Researcher: The target is fluoroacetyl-CoA thioesterase from Micromonosporaceae: MQEQSEQPLAPGLSARVELTVTDADTARAVGSGDVPVLGTPRVLALVEAATVAATADDMPPGRTTVGLRVELDHLAATPVGRTVAAHARLATVDGRRLRFVVSVTDGAETVARGLVDRVLVDRQRFVERAGGARSDAAAGGRPAAAS

The starting design is an 82-residue minibinder: GEEELAKLTPRERSIYDMGEEVKEIVMDVEPFETEEQGEAMAAQLTANIGFQMPELGFSDEELAKVYEVAKKLFIKEFRASQ

Co-folded model of the target and the binder:
């Protein structure tokens, strides 16, 4: 129970990530229903991408975060062609556990809101446990969904 | 035991070691009131490691084995702490 609280990750870190909704993002396309509007699984992925983006510039070398828990209210239907924005803000840091407040908006309308928990992990230790594989492709300076 | 670990191929040992690391993280994040809570967190963490860190090279089948290792180790340690 030592040293985890010495991270430079502090409450207040935030990011914004956009998604322009396509046919591939609909509930029908992602298997979560038969309606041609933005599917809840894509909303989940978008808010997690925002949490990754929120800490990316401040992540210590050799460290990363892994998703742990999501609580999400999906409040509005979003048709194909709309652009939504996910916002994430780091609200608490408790050892290696990070809690983010997240929302998704379509202009002034709230499409979703919730909480995301992520855990700070040592990437080098994971690589060692996976058999010592080295891969510079793993490091990526940007979250997968941020762009 | 150690004798059983010595029989593992290098890849099987990597799966075991990853499961052990998953269990360590689960035990460290927060105290759980039930085994089911810790098992659910181990499952979610294992799945998310696979999705977010594809460079580790675990297949879906291997990730399922990682989860089974983490689950068994978590249950053993959780029950010992009661």

How does it sit?

Modeller: All structures and binding effects here are computed, and none is measured. The binder's second helix lies along the target helix carrying Phe126 and Arg129, while its third crosses the target strand from Thr65 to Leu68. Binder Met18, Ile25, Ile49, Met53 and Leu56 gather around target Phe126. Binder Glu20, Glu21, Asp28, Glu30 and Glu55 form salt bridges with target arginines.

Researcher: What does the first trial, I25T/N48H, do?

Modeller: The modelled interface is about as good as before, so the starting design remains the parent. Binder Thr25 keeps target Val119 but loses Arg96 and Phe126. Binder His48 preserves the hydrogen bond to target Gly67's backbone and adds packing against Val66. Gains and losses may cancel.

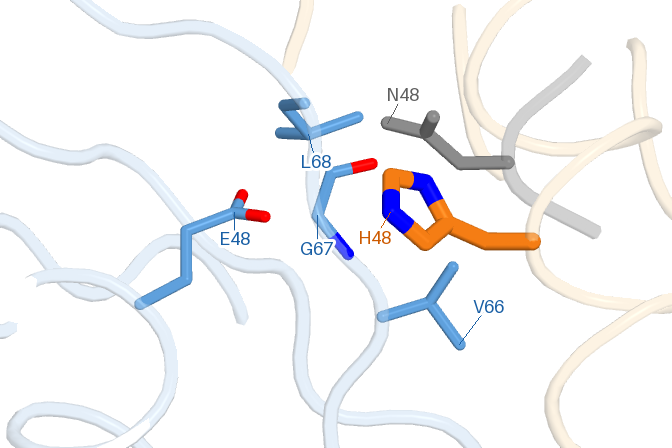
N48H near target Val66, Gly67 and Leu68, with the old side chain gray, the new one orange and target residues blue. Here and below, any dashes link polar atoms that lie close in one sampled model; a bond that most other predictions lack is treated as absent in the text.

Researcher: And D28W/L56K?

Modeller: That is expected to hurt. In the parent, binder Asp28 pairs with target Arg96, and binder Leu56 covers target Phe126, Val127 and Ala130. The variant cannot be placed reliably, but removing a salt bridge or bringing charge to a nonpolar patch could each be costly.

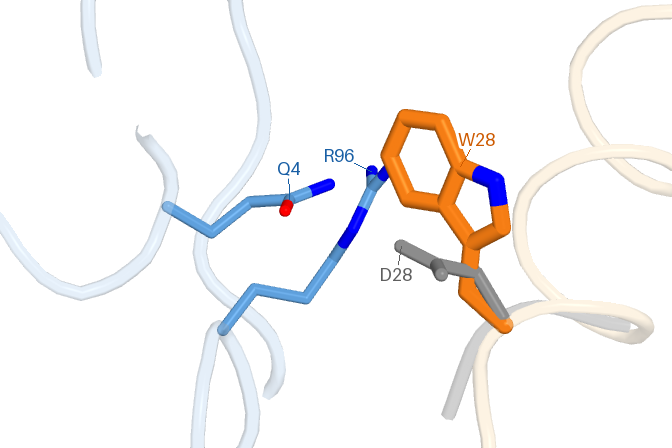
D28W overlaid on the parent's pose, near target Gln4 and Arg96.

Researcher: How about L45K/E55I?

Modeller: The modelled interface deteriorates. The binder gives up Leu45, which rests on target Val66, and Glu55, which pairs with target Arg123. Lysine is a poor partner for valine, and isoleucine cannot form a salt bridge, though without a dependable pose either explanation is tentative.

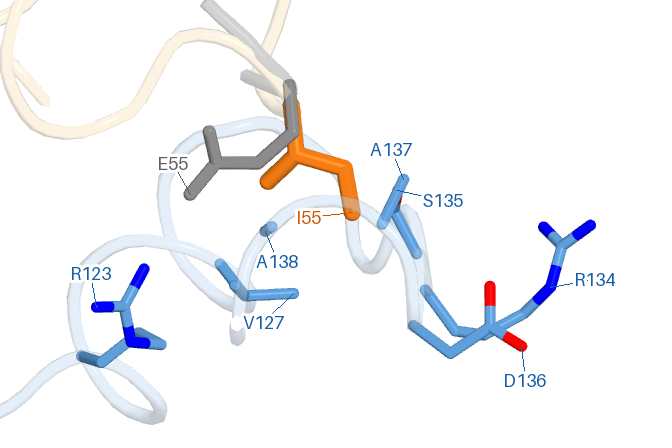
E55I overlaid on the parent's pose, near target Arg123, Val127 and Ala138.

Researcher: What happens with L45F/Q52E, both in the third helix?

Modeller: The modelled interface improves greatly, and this becomes the parent. Binder Phe45 reaches beyond target Val66 to Leu68 and Val119. Binder Glu52 turns a hydrogen bond with target Arg118 into a salt bridge and still bonds to Gly67's backbone, although it loses the bond to Thr65 and sits near the like charge of target Glu48. Broader nonpolar coverage, charge pairing or both could account for the gain.

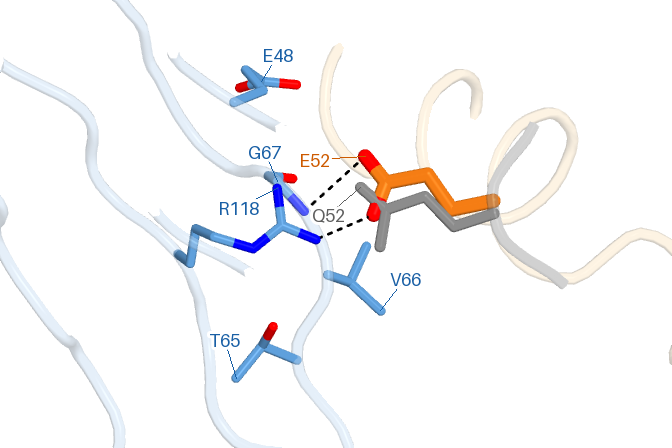
Q52E among target Glu48, Thr65, Val66, Gly67 and Arg118.

Researcher: What about E55R/L56M, in the following loop?

Modeller: It is expected to hurt badly, and no trustworthy pose emerges. Arginine replaces the binder's acidic partner for target Arg123, plausibly turning attraction into repulsion. The flexible methionine may also fit the target's Phe126 patch less well than leucine.

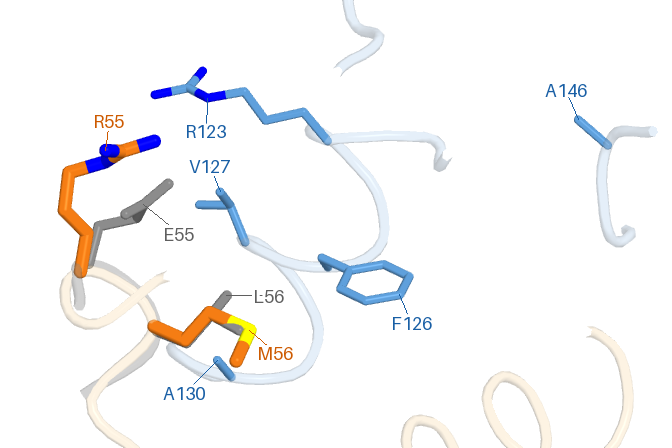
E55R/L56M with target Arg123, Phe126, Val127 and Ala130.

Researcher: How does M18F/A42L fare?

Modeller: This pair is expected to help, and both substitutions carry forward. Binder Phe18 lies against target Phe126 and Arg129, as methionine does in the parent, while binder position 42 makes no lasting target contact either way. The contacts leave the gain unexplained, though a rigid ring might fit more snugly, or leucine might stabilize the binder's helix.

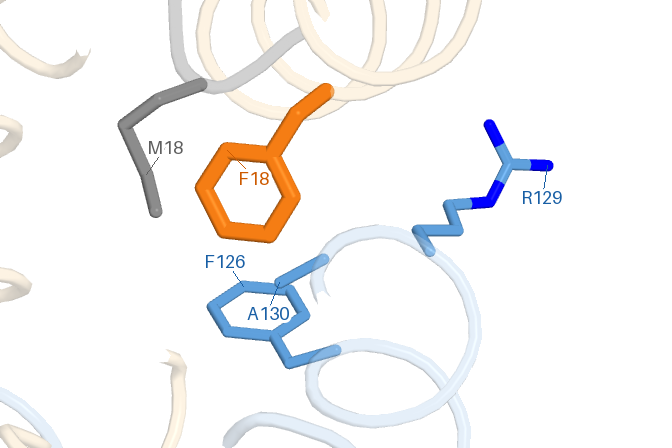
M18F beside target Phe126, Arg129 and Ala130.

Researcher: And S14D/F58Y?

Modeller: The modelled interface deteriorates sharply. Binder position 14 only grazes the target before and after, and binder Tyr58 keeps phenylalanine's contact with target Ala130, so the local contacts say little. Elsewhere, binder Glu30 loses its salt bridge to target Arg97, and binder Glu21 its packing against target Arg125.

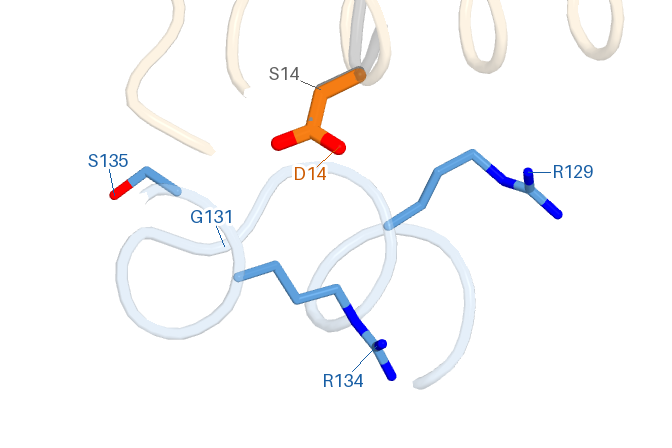
S14D near target Arg129 and Arg134, with the parent overlaid on the new pose.

Researcher: What comes of L56A/F58I?

Modeller: These are expected to hurt considerably. Binder Ala56 no longer reaches target Phe126 and only brushes Val127 and Ala130, while binder Ile58 hardly meets that same alanine. The loop probably needs larger side chains to cover this face of the target helix.

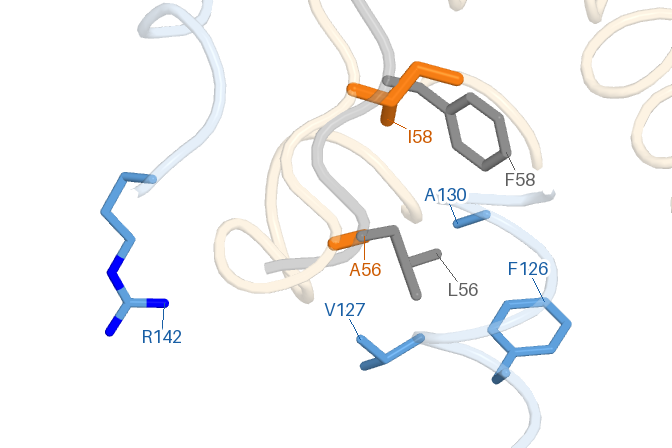
L56A/F58I with target Phe126, Val127 and Ala130.

Researcher: What does D17V/E52V do?

Modeller: It makes the modelled interface deteriorate markedly. Binder Val52 still touches target Val66, but cannot supply the salt bridge to Arg118 or the hydrogen bond to Gly67. Binder position 17 also loses its backbone hydrogen bond to target Arg129. Nonpolar contact seems a poor exchange for these polar links.

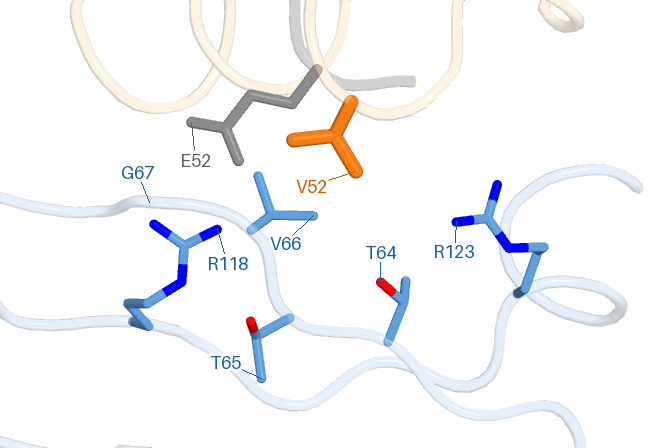
E52V near target Val66, Gly67 and Arg118.

Researcher: And P54V/E55K?

Modeller: That is expected to hurt severely, and the binder's placement becomes uncertain. Binder Pro54 has no stable target contact but may shape the loop, while lysine removes the acid facing target Arg123. Isoleucine, arginine and lysine at binder position 55 all accompany setbacks, suggesting that the acid matters, although none is tested alone.

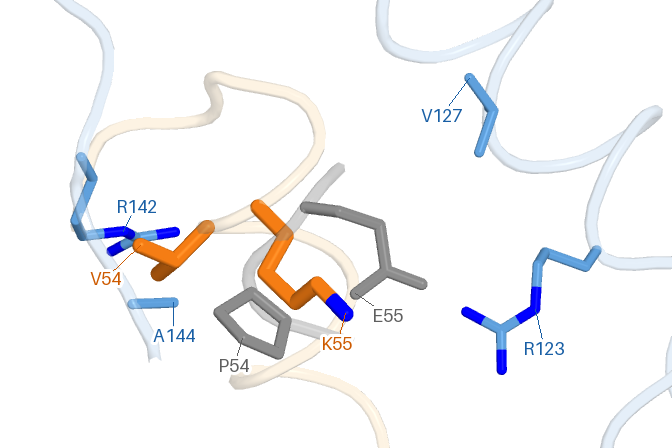
P54V/E55K overlaid on the parent's pose, near target Arg123 and Val127.

Researcher: How does S14H/P31K turn out?

Modeller: The modelled interface improves, making this the parent. Binder His14 settles against target Ala130 and Gly131, where serine only skims the surface. Binder Lys31, like the proline, has no persistent target contact, but nearby binder Val29 gains a backbone hydrogen bond to target Arg97. Histidine's reach or a freer loop could be responsible.

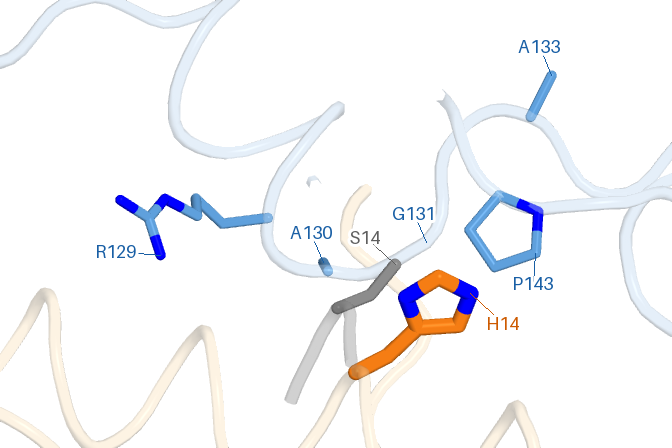
S14H beside target Arg129, Ala130 and Gly131.

Researcher: What about F18N/F58D?

Modeller: The modelled interface deteriorates greatly, and the binder shifts. Binder Asn18 retains target Phe126 but loses Arg129 and Ala130, and binder Asp58 no longer holds any steady contact. Small polar groups probably cannot replace the rings covering target Ala130.

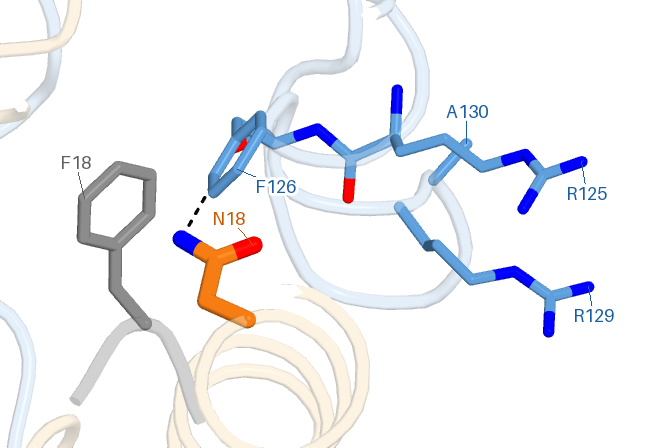
F18N with target Arg125, Phe126, Arg129 and Ala130.

Researcher: And E21K/N48Q?

Modeller: Together they are expected to hurt a great deal. Binder Glu21 bridges target Arg125 and Arg129, whereas lysine forfeits those links and brings positive charge near Arg129. Binder Gln48 lies against the target strand but loses the hydrogen bond to Gly67. Charge reversal is a likely cause, though the lost bond may contribute.

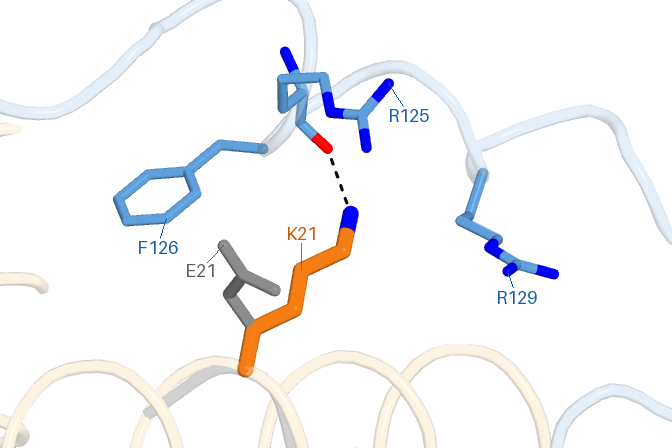
E21K near target Arg125, Phe126 and Arg129, with the parent overlaid on the new pose.

Researcher: What follows from D28N/V29A?

Modeller: The modelled interface deteriorates steeply, with no reliable pose to inspect. In the parent, binder Asp28 pairs with target Arg96, and binder Val29 leans on target Arg96 and Arg97. Losing both charge and bulk may loosen this end of the second helix.

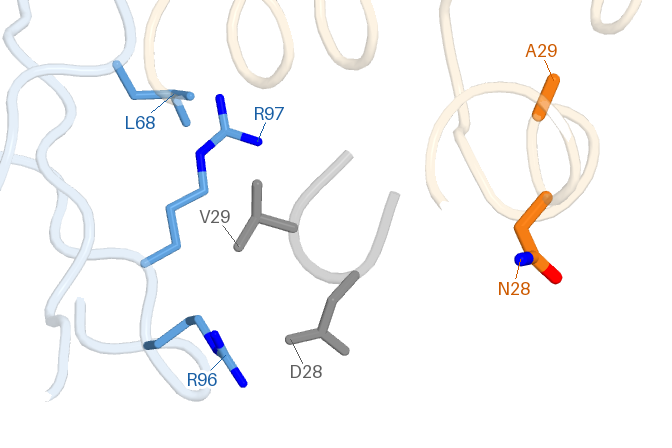
D28N/V29A overlaid on the parent's pose, near target Leu68, Arg96 and Arg97.

Researcher: How about V29A/I49V?

Modeller: This is expected to hurt. Binder Ala29 only grazes the target around Arg97, and binder Val49 scarcely reaches target Val66 and Phe126, which isoleucine contacts well. Both remain nonpolar, so the likely problem is insufficient reach.

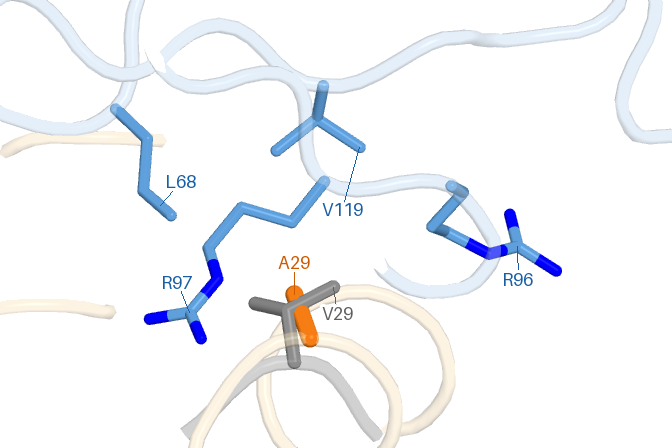
V29A among target Leu68, Arg96, Arg97 and Val119.

Researcher: And H14Y/F18W?

Modeller: The modelled interface deteriorates substantially. The pose moves, with binder Tyr14 leaving target Ala130 and Gly131 for Phe126. Binder Trp18 keeps target Phe126 but trades Arg129 and Ala130 for Val121. The larger rings may not fit together in the parent's arrangement.

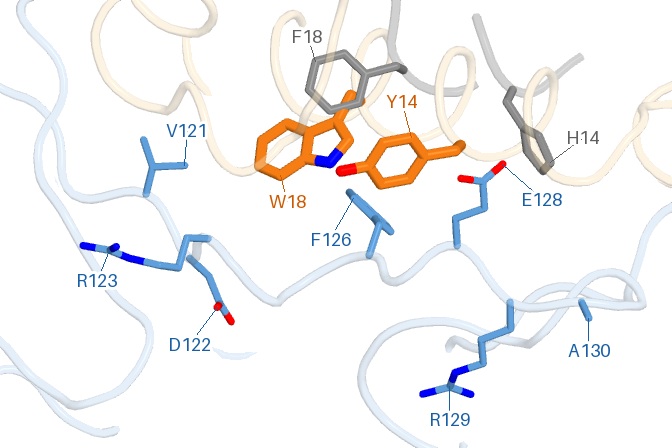
H14Y/F18W with target Val121, Phe126, Arg129 and Ala130.

Researcher: Which design is best overall?

Modeller: The one carrying S14H/M18F/P31K/A42L/L45F/Q52E, whose interface is confidently predicted and greatly improved over the start: GEEELAKLTPRERHIYDFGEEVKEIVMDVEKFETEEQGEAMLAQFTANIGFEMPELGFSDEELAKVYEVAKKLFIKEFRASQ

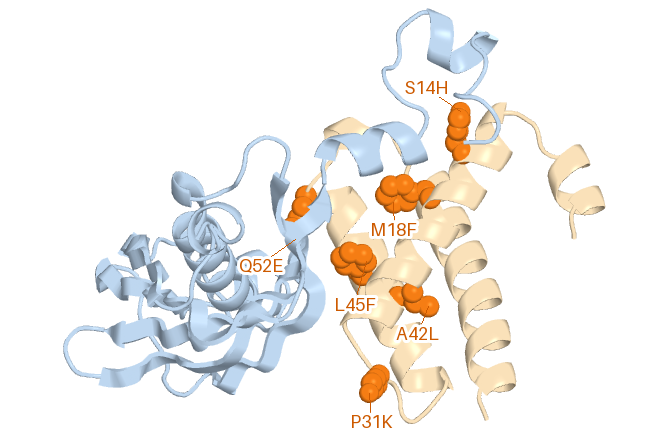
The final complex, with the target pale blue, the binder pale orange and side chains that differ from the start as orange spheres.

Researcher: What does this target want from a binder?

Modeller: Because substitutions come in pairs, individual preferences are inferences. The predictions favor well-fitted nonpolar side chains over two target patches. Binder Phe45 covers target Val66, Leu68 and Val119, while binder Phe18, Leu56 and Phe58 cover the target helix from Phe126 to Ala130. Binder Ile49 spans the patches, and His14 suits the edge.

Around them, the predictions favor acids facing the target's arginines: binder Glu21 for target Arg125 and Arg129, Asp28 for Arg96, Glu52 for Arg118, and Glu55 for Arg123. They also favor keeping hydrogen bonds to target Gly67's backbone, as binder Asn48 does. They argue against neutralizing or reversing those acids, shrinking or charging the nonpolar residues, and enlarging both rings at binder positions 14 and 18.